The target is indole-3-glycerol-phosphate synthase from Campylobacter.

Target sequence: MKILGDELIKFEPLYLCKSEDEISSSRQNLFKFDRNFIKRALEVGASFSVFVTNANEAIIANAAGAKFIIADIDIAKDLAKIAESYLFDALIAVLIKDESELAQLAKFNIDAAILPNAIKE

Starting antibody Fv, numbered sequentially along each chain: VH: QVQLVQSGAEVKKPGSSVKVSCKASGGIFRFSIISWVRQAPGQGLEYLGEVIIFFDEVNYNKKFKGRVTITADKSTSTAYMELSSLRSEDTAVYYCARRPLTNFSPDTSEEYWGQGTMVTVSS VL: DVVMTQSPLSLPVTLGQPASISCRSSQSLVDIIGFTQLNWFQQRPGQSPRRLIYKASRRASGVPDRFSGSGSGTDFTLKISRVEAEDVGVYYCMQDLQIPHTFGQGTKLEIK

In silico complex, binder last:
């Protein structure tokens, strides 16, 4: 399991994009699933990660080349099974409050845990 | 640990506006969803809307036709709900509630409610 | 909007006996990934609401196991296996599949 945002572990920050024009080819872009944001990221050759709310979004995001697919824990458990079955290149991730949640998360075959420190605005 | 403290009770005249604050403490505000729900005296619960603070996104109950404005101030960890063009039927207790952007922890409740703010609209 | 209809609206119960509250939605609450977006809330007298059940059958953290939720599609039930004095209050079902989120009318549970 990868951990993003812990001081002991080297990580690439995720930069929140609230609009298409904030998407930059020089960093890991983060946004909620939106077809226009994904199109923009592809147009400029930018790396991106997405928040998703369902399996269809996750499947599309992986096919479009997302690095992290971030979901609520209940959804992420099911997405992890889908990702394994279809051999996703994207990593299924969960946003966690702090390191105290890592042990519980380890039970669920999730690819990554994202701490608040990993997310820049 | 997480606490939501709302502003005090208000008495308003029809046609005016009210702005209720909801100050969050003890949590990561930017990864919060702050919902607003009201309860008229002796009545049930009614959803007004919510702010998803991380995405700066607001969802509204269309029943209020733009009379509701929901905002958040990250620097003060405070969410606001403003209801304009007040009517007597807007008399209610107004609650804010916080839940995390994503639910992870099964061992602790991450949902917290404010104490409620009574808004009375009378002529 | 999704209409949520609760039954009964008033529920007198003897201490230590079971209680059952029904909720019906005007449309299916199953989302595209198969989760049922149905919640139960408790409001004790003079207090703010508290989530008891989410996704139709999952207890929220800190909720006693005497509370259970069941149902699917449009028909749902909250059960209390043995009512305690602290269970007095109003119970609401709520759907969060669609905006606006909508609540049932409430069921007032009282000890008789």
């Amino acid at each position: 399991m990868k951990i993003l945002g812990d001081e002991l572990i080297k990580f690439e920050p995720l930069y929140l994009c609230k609009s298409e024009d904030e998407i930059s080819s020089s960093r890991q872009n983060l946004f909620k699933f939106d077809r226009n944001f994904i199109k923009r990221a592809l147009e400029v050759g930018a790396s991106f990660s997405v928040f998703v709310t369902n399996a269809n979004e996750a499947i599309i995001a992986n096919a479009a080349g997302a690095k992290f697919i971030i979901a609520d824990i209940d959804i992420a458990k099911d997405l992890a099974k889908i990702a394994e079955s279809y051999l996703f290149d994207a990593l299924i991730a969960v946003l966690i409050k702090d390191e105290s949640e890592l042990a519980q998360l380890a039970k669920f075959n999730i690819d990554a845990a994202i701490l608040p420190n990993a997310i820049k605005e | 640990q997480v606490q939501l403290v709302q502003s005090g009770a208000e008495v308003k005249k029809p046609g005016s506006s009210v702005k209720v604050s909801c100050k969050a403490s003890g949590g990561i505000f930017r990864f919060s969803i702050i919902s607003w729900v009201r309860q008229a005296p002796g009545q049930g619960l009614e959803y007004l809307g919510e702010v998803i603070i991380f995405f700066d996104e607001v969802n509204y109950n269309k029943k209020f036709k733009g009379r509701v404005t929901i905002t958040a101030d990250k620097s003060t960890s405070t969410a606001y709900m403003e209801l304009s063009s007040l009517r007597s039927e807007d008399t209610a207790v107004y609650y804010c509630a916080r839940r995390p952007l994503t639910n992870f922890s099964p061992d602790t409740s991450e949902e917290y409610w404010g104490q409620g703010t009574m808004v009375t609209v009378s002529s | 909007d999704v209409v949520m209809t609760q039954s009964p609206l008033s529920l007198p119960v003897t201490l230590g006996q079971p209680a059952s509250i029904s909720c019906r939605s005007s449309q299916s609450l199953v989302d595209i990934i198969g989760f049922t977006q149905l919640n139960w809330f408790q409001q004790r007298p003079g207090q703010s609401p508290r989530r008891l059940i989410y996704k139709a059958s999952r207890r929220a953290s800190g909720v006693p196991d005497r509370f259970s939720g069941s149902g699917s599609g449009t028909d749902f039930t909250l059960k209390i296996s043995r009512v305690e004095a602290e269970d007095v209050g109003v119970y609401y079902c709520m759907q969060d599949l669609q905006i606006p989120h909508t609540f049932g009318q409430g069921t007032k549970l009282e000890i008789k």

All structures and binding effects described here are computed, not measured.

The first design makes the change F55K in heavy-chain CDR-H2, and predicted affinity decreases. Heavy-chain F55 rests against target L16, K32 and F51, whereas the lysine variant cannot be placed reliably. A plausible explanation is that the change removes a ring from a largely hydrophobic patch and puts a positive charge near target K32.

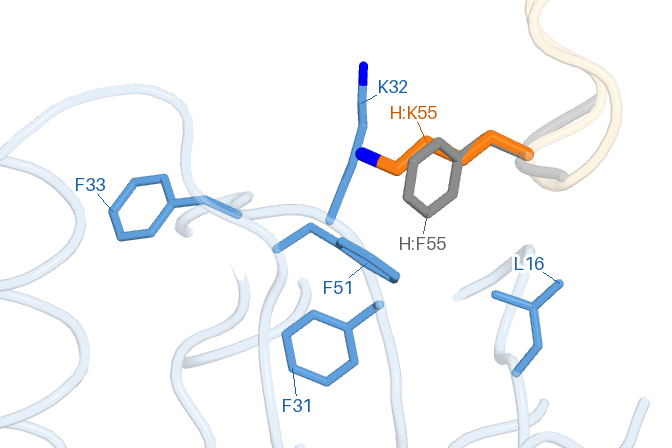
Heavy-chain F55K laid onto the earlier pose near target L16, K32 and F51, with the old side chain gray, the new one orange and target residues blue. The close-ups each come from a single predicted structure, whose polar contacts are dashed; only those that persist from model to model count as bonds in the text.

At the neighboring position of the starting design, heavy-chain F54W is expected to reduce affinity. The original phenylalanine lies among target L16, L30, F51 and I119, all nonpolar. Tryptophan may be too large for this site, although its modelled placement is too uncertain to show a clash.

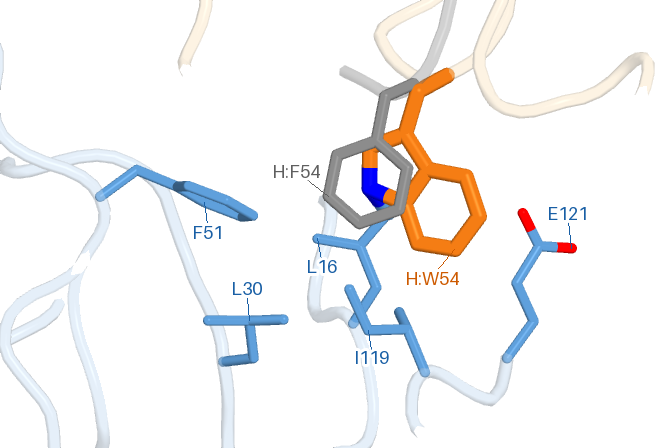
Heavy-chain F54W with target L16, L30, F51 and I119.

Heavy-chain F55Y is inferior to the starting design by the score. Tyrosine keeps the ring that meets target L16, K32 and F51 and adds only a hydroxyl, yet no dependable binding geometry emerges. Together with the lysine result, this suggests that the position tolerates added polarity poorly.

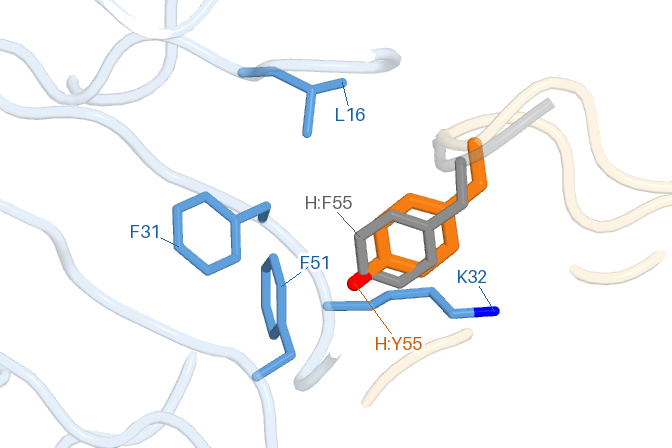
Heavy-chain F55Y with target L16, K32 and F51.

With heavy-chain F54Y, predicted affinity is lower than that of the starting design. The new contacts are uncertain, but a hydroxyl among target L16, L30, F51 and I119 would probably shed water without finding a hydrogen-bond partner. The starting design remains the best design so far.

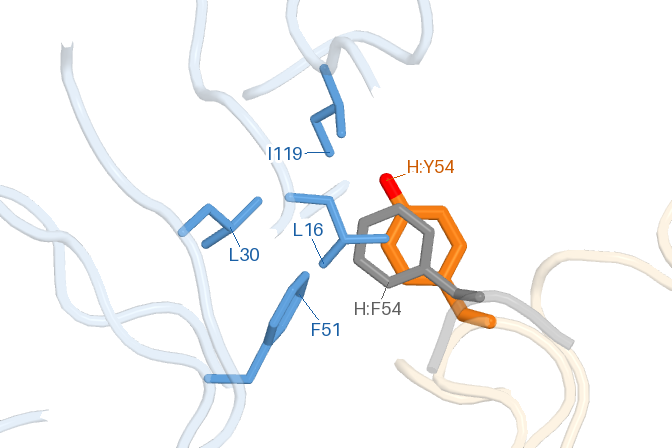
Heavy-chain F54Y with target L16, L30, F51 and I119.

The next design carries heavy-chain F104S, in CDR-H3, and predicted affinity increases greatly. The phenylalanine touches target I73, V94, I96, E101, Q104 and L105. Serine keeps the contact with I96 and forms a hydrogen bond to E101. Other residues gain contacts too: heavy-chain S105 hydrogen-bonds to target Q104, heavy-chain P106 meets target I73, and heavy-chain F54 reaches target E121. Despite its many contacts, the bulky ring may keep the loop from settling against the target. F104S is carried forward.

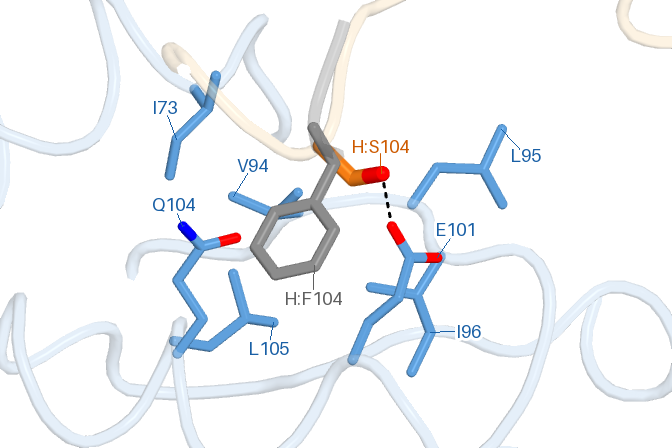
Heavy-chain F104S with target I73, I96, E101, Q104 and L105.

Adding heavy-chain P106K, in the same loop, is expected to give a much weaker binder. In the best design so far, the proline lies against target I73 and F108, while lysine finds no stable partner. Contacts gained between heavy-chain T102 and target F51, and between light-chain I32 and target N54, evidently do not compensate. Proline probably supplies both a nonpolar surface and a restraint on loop shape, and it stays.

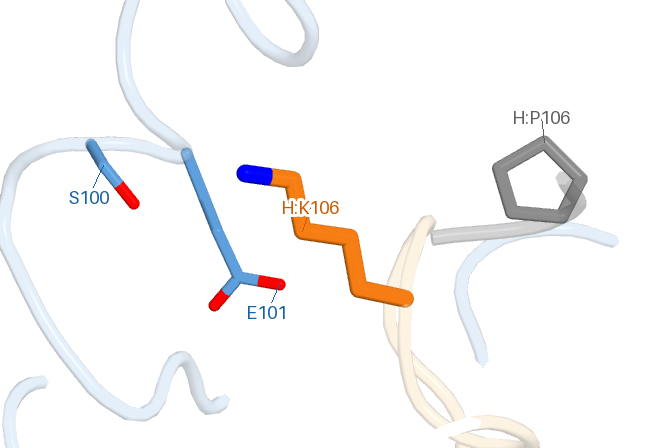
Heavy-chain P106K near target S100 and E101, with the old binder laid onto the new pose.

Heavy-chain T102M, also in CDR-H3, leaves predicted affinity about the same. Threonine contacts target D72, whereas the longer, nonpolar methionine reaches target F51 and A71. Meanwhile, heavy-chain F31 loses contact with target L95, and heavy-chain F54 with target L30. The gains and losses may cancel, and the best design so far is unchanged.

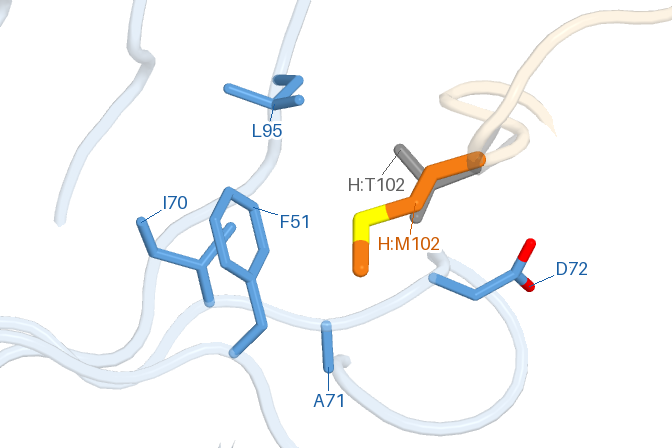
Heavy-chain T102M with target F51, I70, A71, D72 and L95.

When heavy-chain F54Y is made in the design that carries F104S, predicted affinity decreases sharply. Here the phenylalanine contacts target L16, L30, F51, I119 and E121, and the tyrosine variant again lacks a trustworthy pose. The hydroxyl thus appears unfavorable in both backgrounds, and the change is dropped.

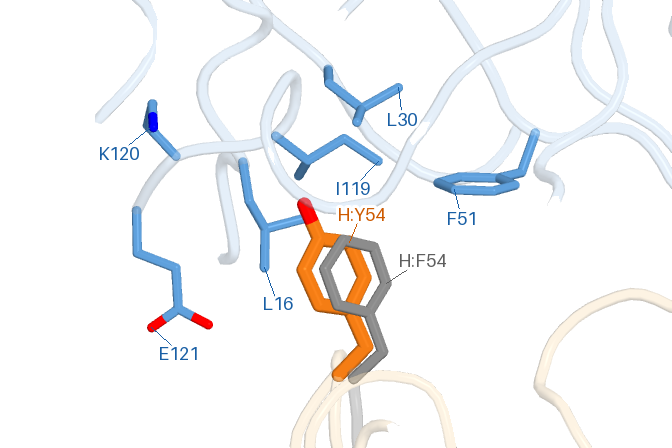
Heavy-chain F54Y with target L16, L30, F51, I119 and E121.

Heavy-chain T102Y is far inferior by the score to the best design so far. Tyrosine retains the contact with target D72 and adds one with target F51. Elsewhere, heavy-chain P106 gains target Q104 and heavy-chain F54 loses target L30. These contacts do not explain so large a penalty, though a rigid ring may fit less easily than a small threonine or a flexible methionine.

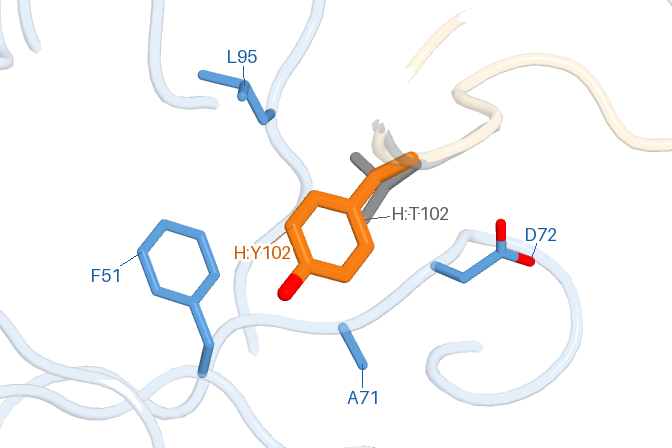
Heavy-chain T102Y with target F51, A71, D72 and L95.

The next design combines heavy-chain F54L and T102M, a pair that is expected to enhance affinity. Leucine keeps only target L16 and F51 from the phenylalanine's partners. Methionine now spreads across target F51, I70, A71, D72 and L95, where threonine meets only D72, and heavy-chain F31 again loses target L95. Since T102M alone has little effect, F54L appears to help when methionine is present, although it is not tested by itself. Both side chains touch target F51, so the smaller leucine may let methionine seat more fully. Both changes are carried forward.

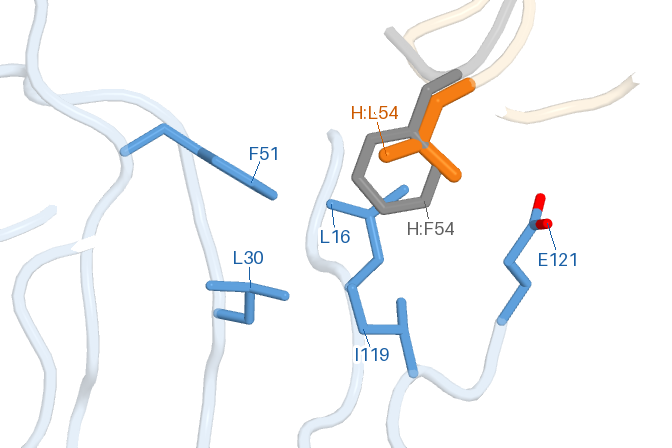
Heavy-chain F54L with target L16, L30, F51 and I119.

With heavy-chain N103R and S104M added together, predicted affinity is much lower. Arginine preserves the backbone hydrogen bonds that asparagine makes to target D72 and I73, and adds a salt bridge to target D74. Methionine touches target L95, I96 and E101 but lacks serine's hydrogen bond to E101. A penalty for bulk at heavy-chain position 104 would agree with the phenylalanine result, but the two changes cannot be separated here. Neither is kept.

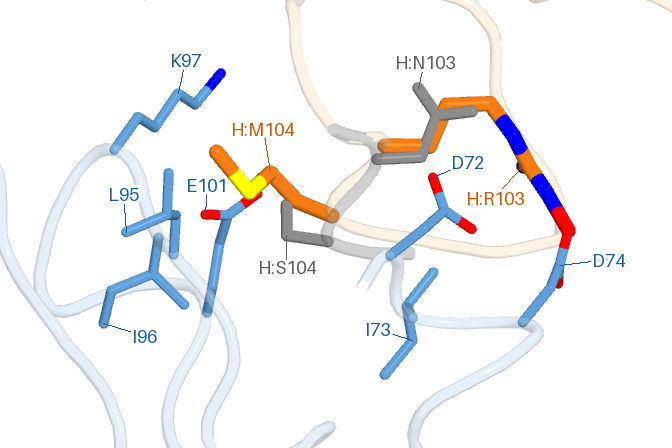
Heavy-chain N103R and S104M with target D72, I73, D74, L95, I96 and E101.

In CDR-L1, light-chain I33N is expected to give a stronger binder than the best design so far. Isoleucine sits against target N54 and I75. Asparagine keeps both contacts and adds a hydrogen bond to the backbone of target T53. An amide of similar size probably suits this partly polar surface better than a hydrocarbon does. I33N is carried forward.

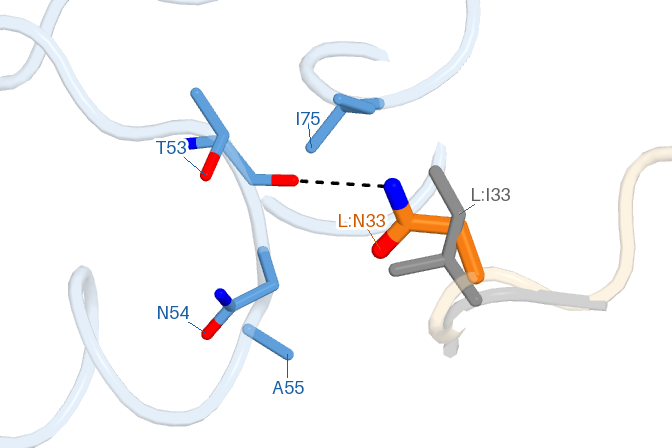
Light-chain I33N with target T53, N54, A55 and I75.

Predicted affinity is essentially unchanged by heavy-chain I28Y, in CDR-H1. Isoleucine contacts target P116, and tyrosine extends to target K97 as well. The added contact brings no evident benefit, so isoleucine stays.

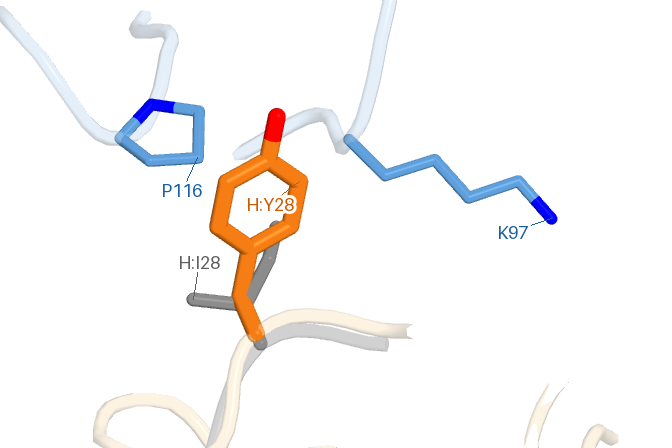
Heavy-chain I28Y with target K97 and P116.

Light-chain N33L is expected to reduce affinity relative to the best design so far. Leucine still touches target N54 and I75, but its side chain cannot hydrogen-bond to the backbone of target T53. It resembles the original isoleucine in this respect, which supports a role for that bond.

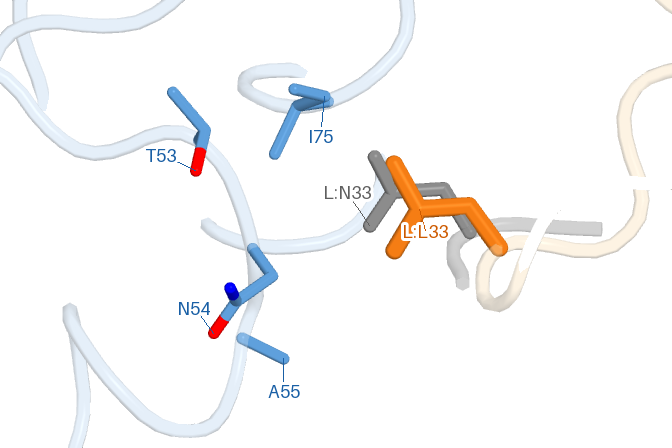
Light-chain N33L with target T53, N54, A55 and I75.

Light-chain N33Y is inferior by the score to the asparagine design. Tyrosine hydrogen-bonds to the backbone of target T53, N54 and A55 and lies against T53, N54 and I75, while heavy-chain M102 loses contact with target I70. The richer local contacts do not account for the outcome. Perhaps accommodating the ring disturbs the fit elsewhere, in which case size matters here alongside hydrogen bonding.

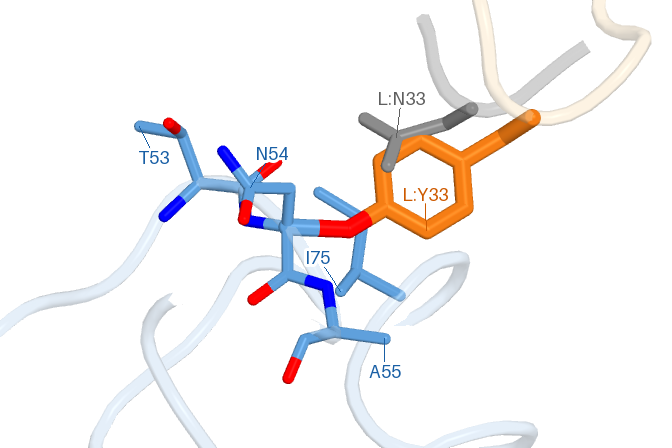
Light-chain N33Y with target T53, N54, A55 and I75.

The best design overall carries heavy-chain F54L, T102M and F104S together with light-chain I33N. Its predicted affinity is much higher than that of the starting design, and its interface is modelled with confidence.

Final sequence: VH: QVQLVQSGAEVKKPGSSVKVSCKASGGIFRFSIISWVRQAPGQGLEYLGEVIILFDEVNYNKKFKGRVTITADKSTSTAYMELSSLRSEDTAVYYCARRPLMNSSPDTSEEYWGQGTMVTVSS VL: DVVMTQSPLSLPVTLGQPASISCRSSQSLVDINGFTQLNWFQQRPGQSPRRLIYKASRRASGVPDRFSGSGSGTDFTLKISRVEAEDVGVYYCMQDLQIPHTFGQGTKLEIK

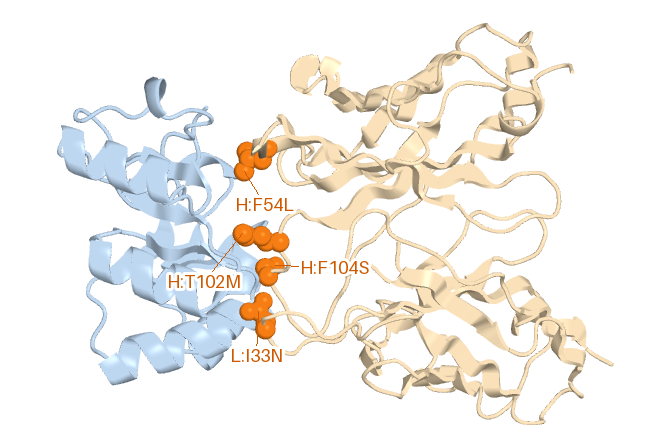
The final complex, with the target pale blue, the binder pale orange and side chains that differ from the start as orange spheres.

Against this target, the predictions favor nonpolar side chains of suitable size around target L16 and F51: heavy-chain L54 paired with M102, and F55 beside them. In CDR-H3, they favor a small polar residue at heavy-chain position 104 that bonds to target E101, and proline at 106 against target I73 and F108. Light-chain position 33 is best served by a compact amide that reaches the backbone of target T53.

Polar contacts retained from the start complete the modelled interface, although their individual contributions are untested. The backbone of heavy-chain N103 bonds to target D72 and I73. Salt bridges join heavy-chain R30 and K74 to target E121, heavy-chain E57 to target K32, heavy-chain E110 to target K97, and light-chain K55 and R58 to target D74.

In the heavy chain, the predictions disfavor tyrosine or tryptophan at 54, lysine or tyrosine at 55, tyrosine at 102, phenylalanine at 104, lysine at 106, and R103 combined with M104. At light-chain position 33, they disfavor isoleucine, leucine and tyrosine. Overall, they reward a side chain whose size and polarity match its site more consistently than one that simply touches more of the target.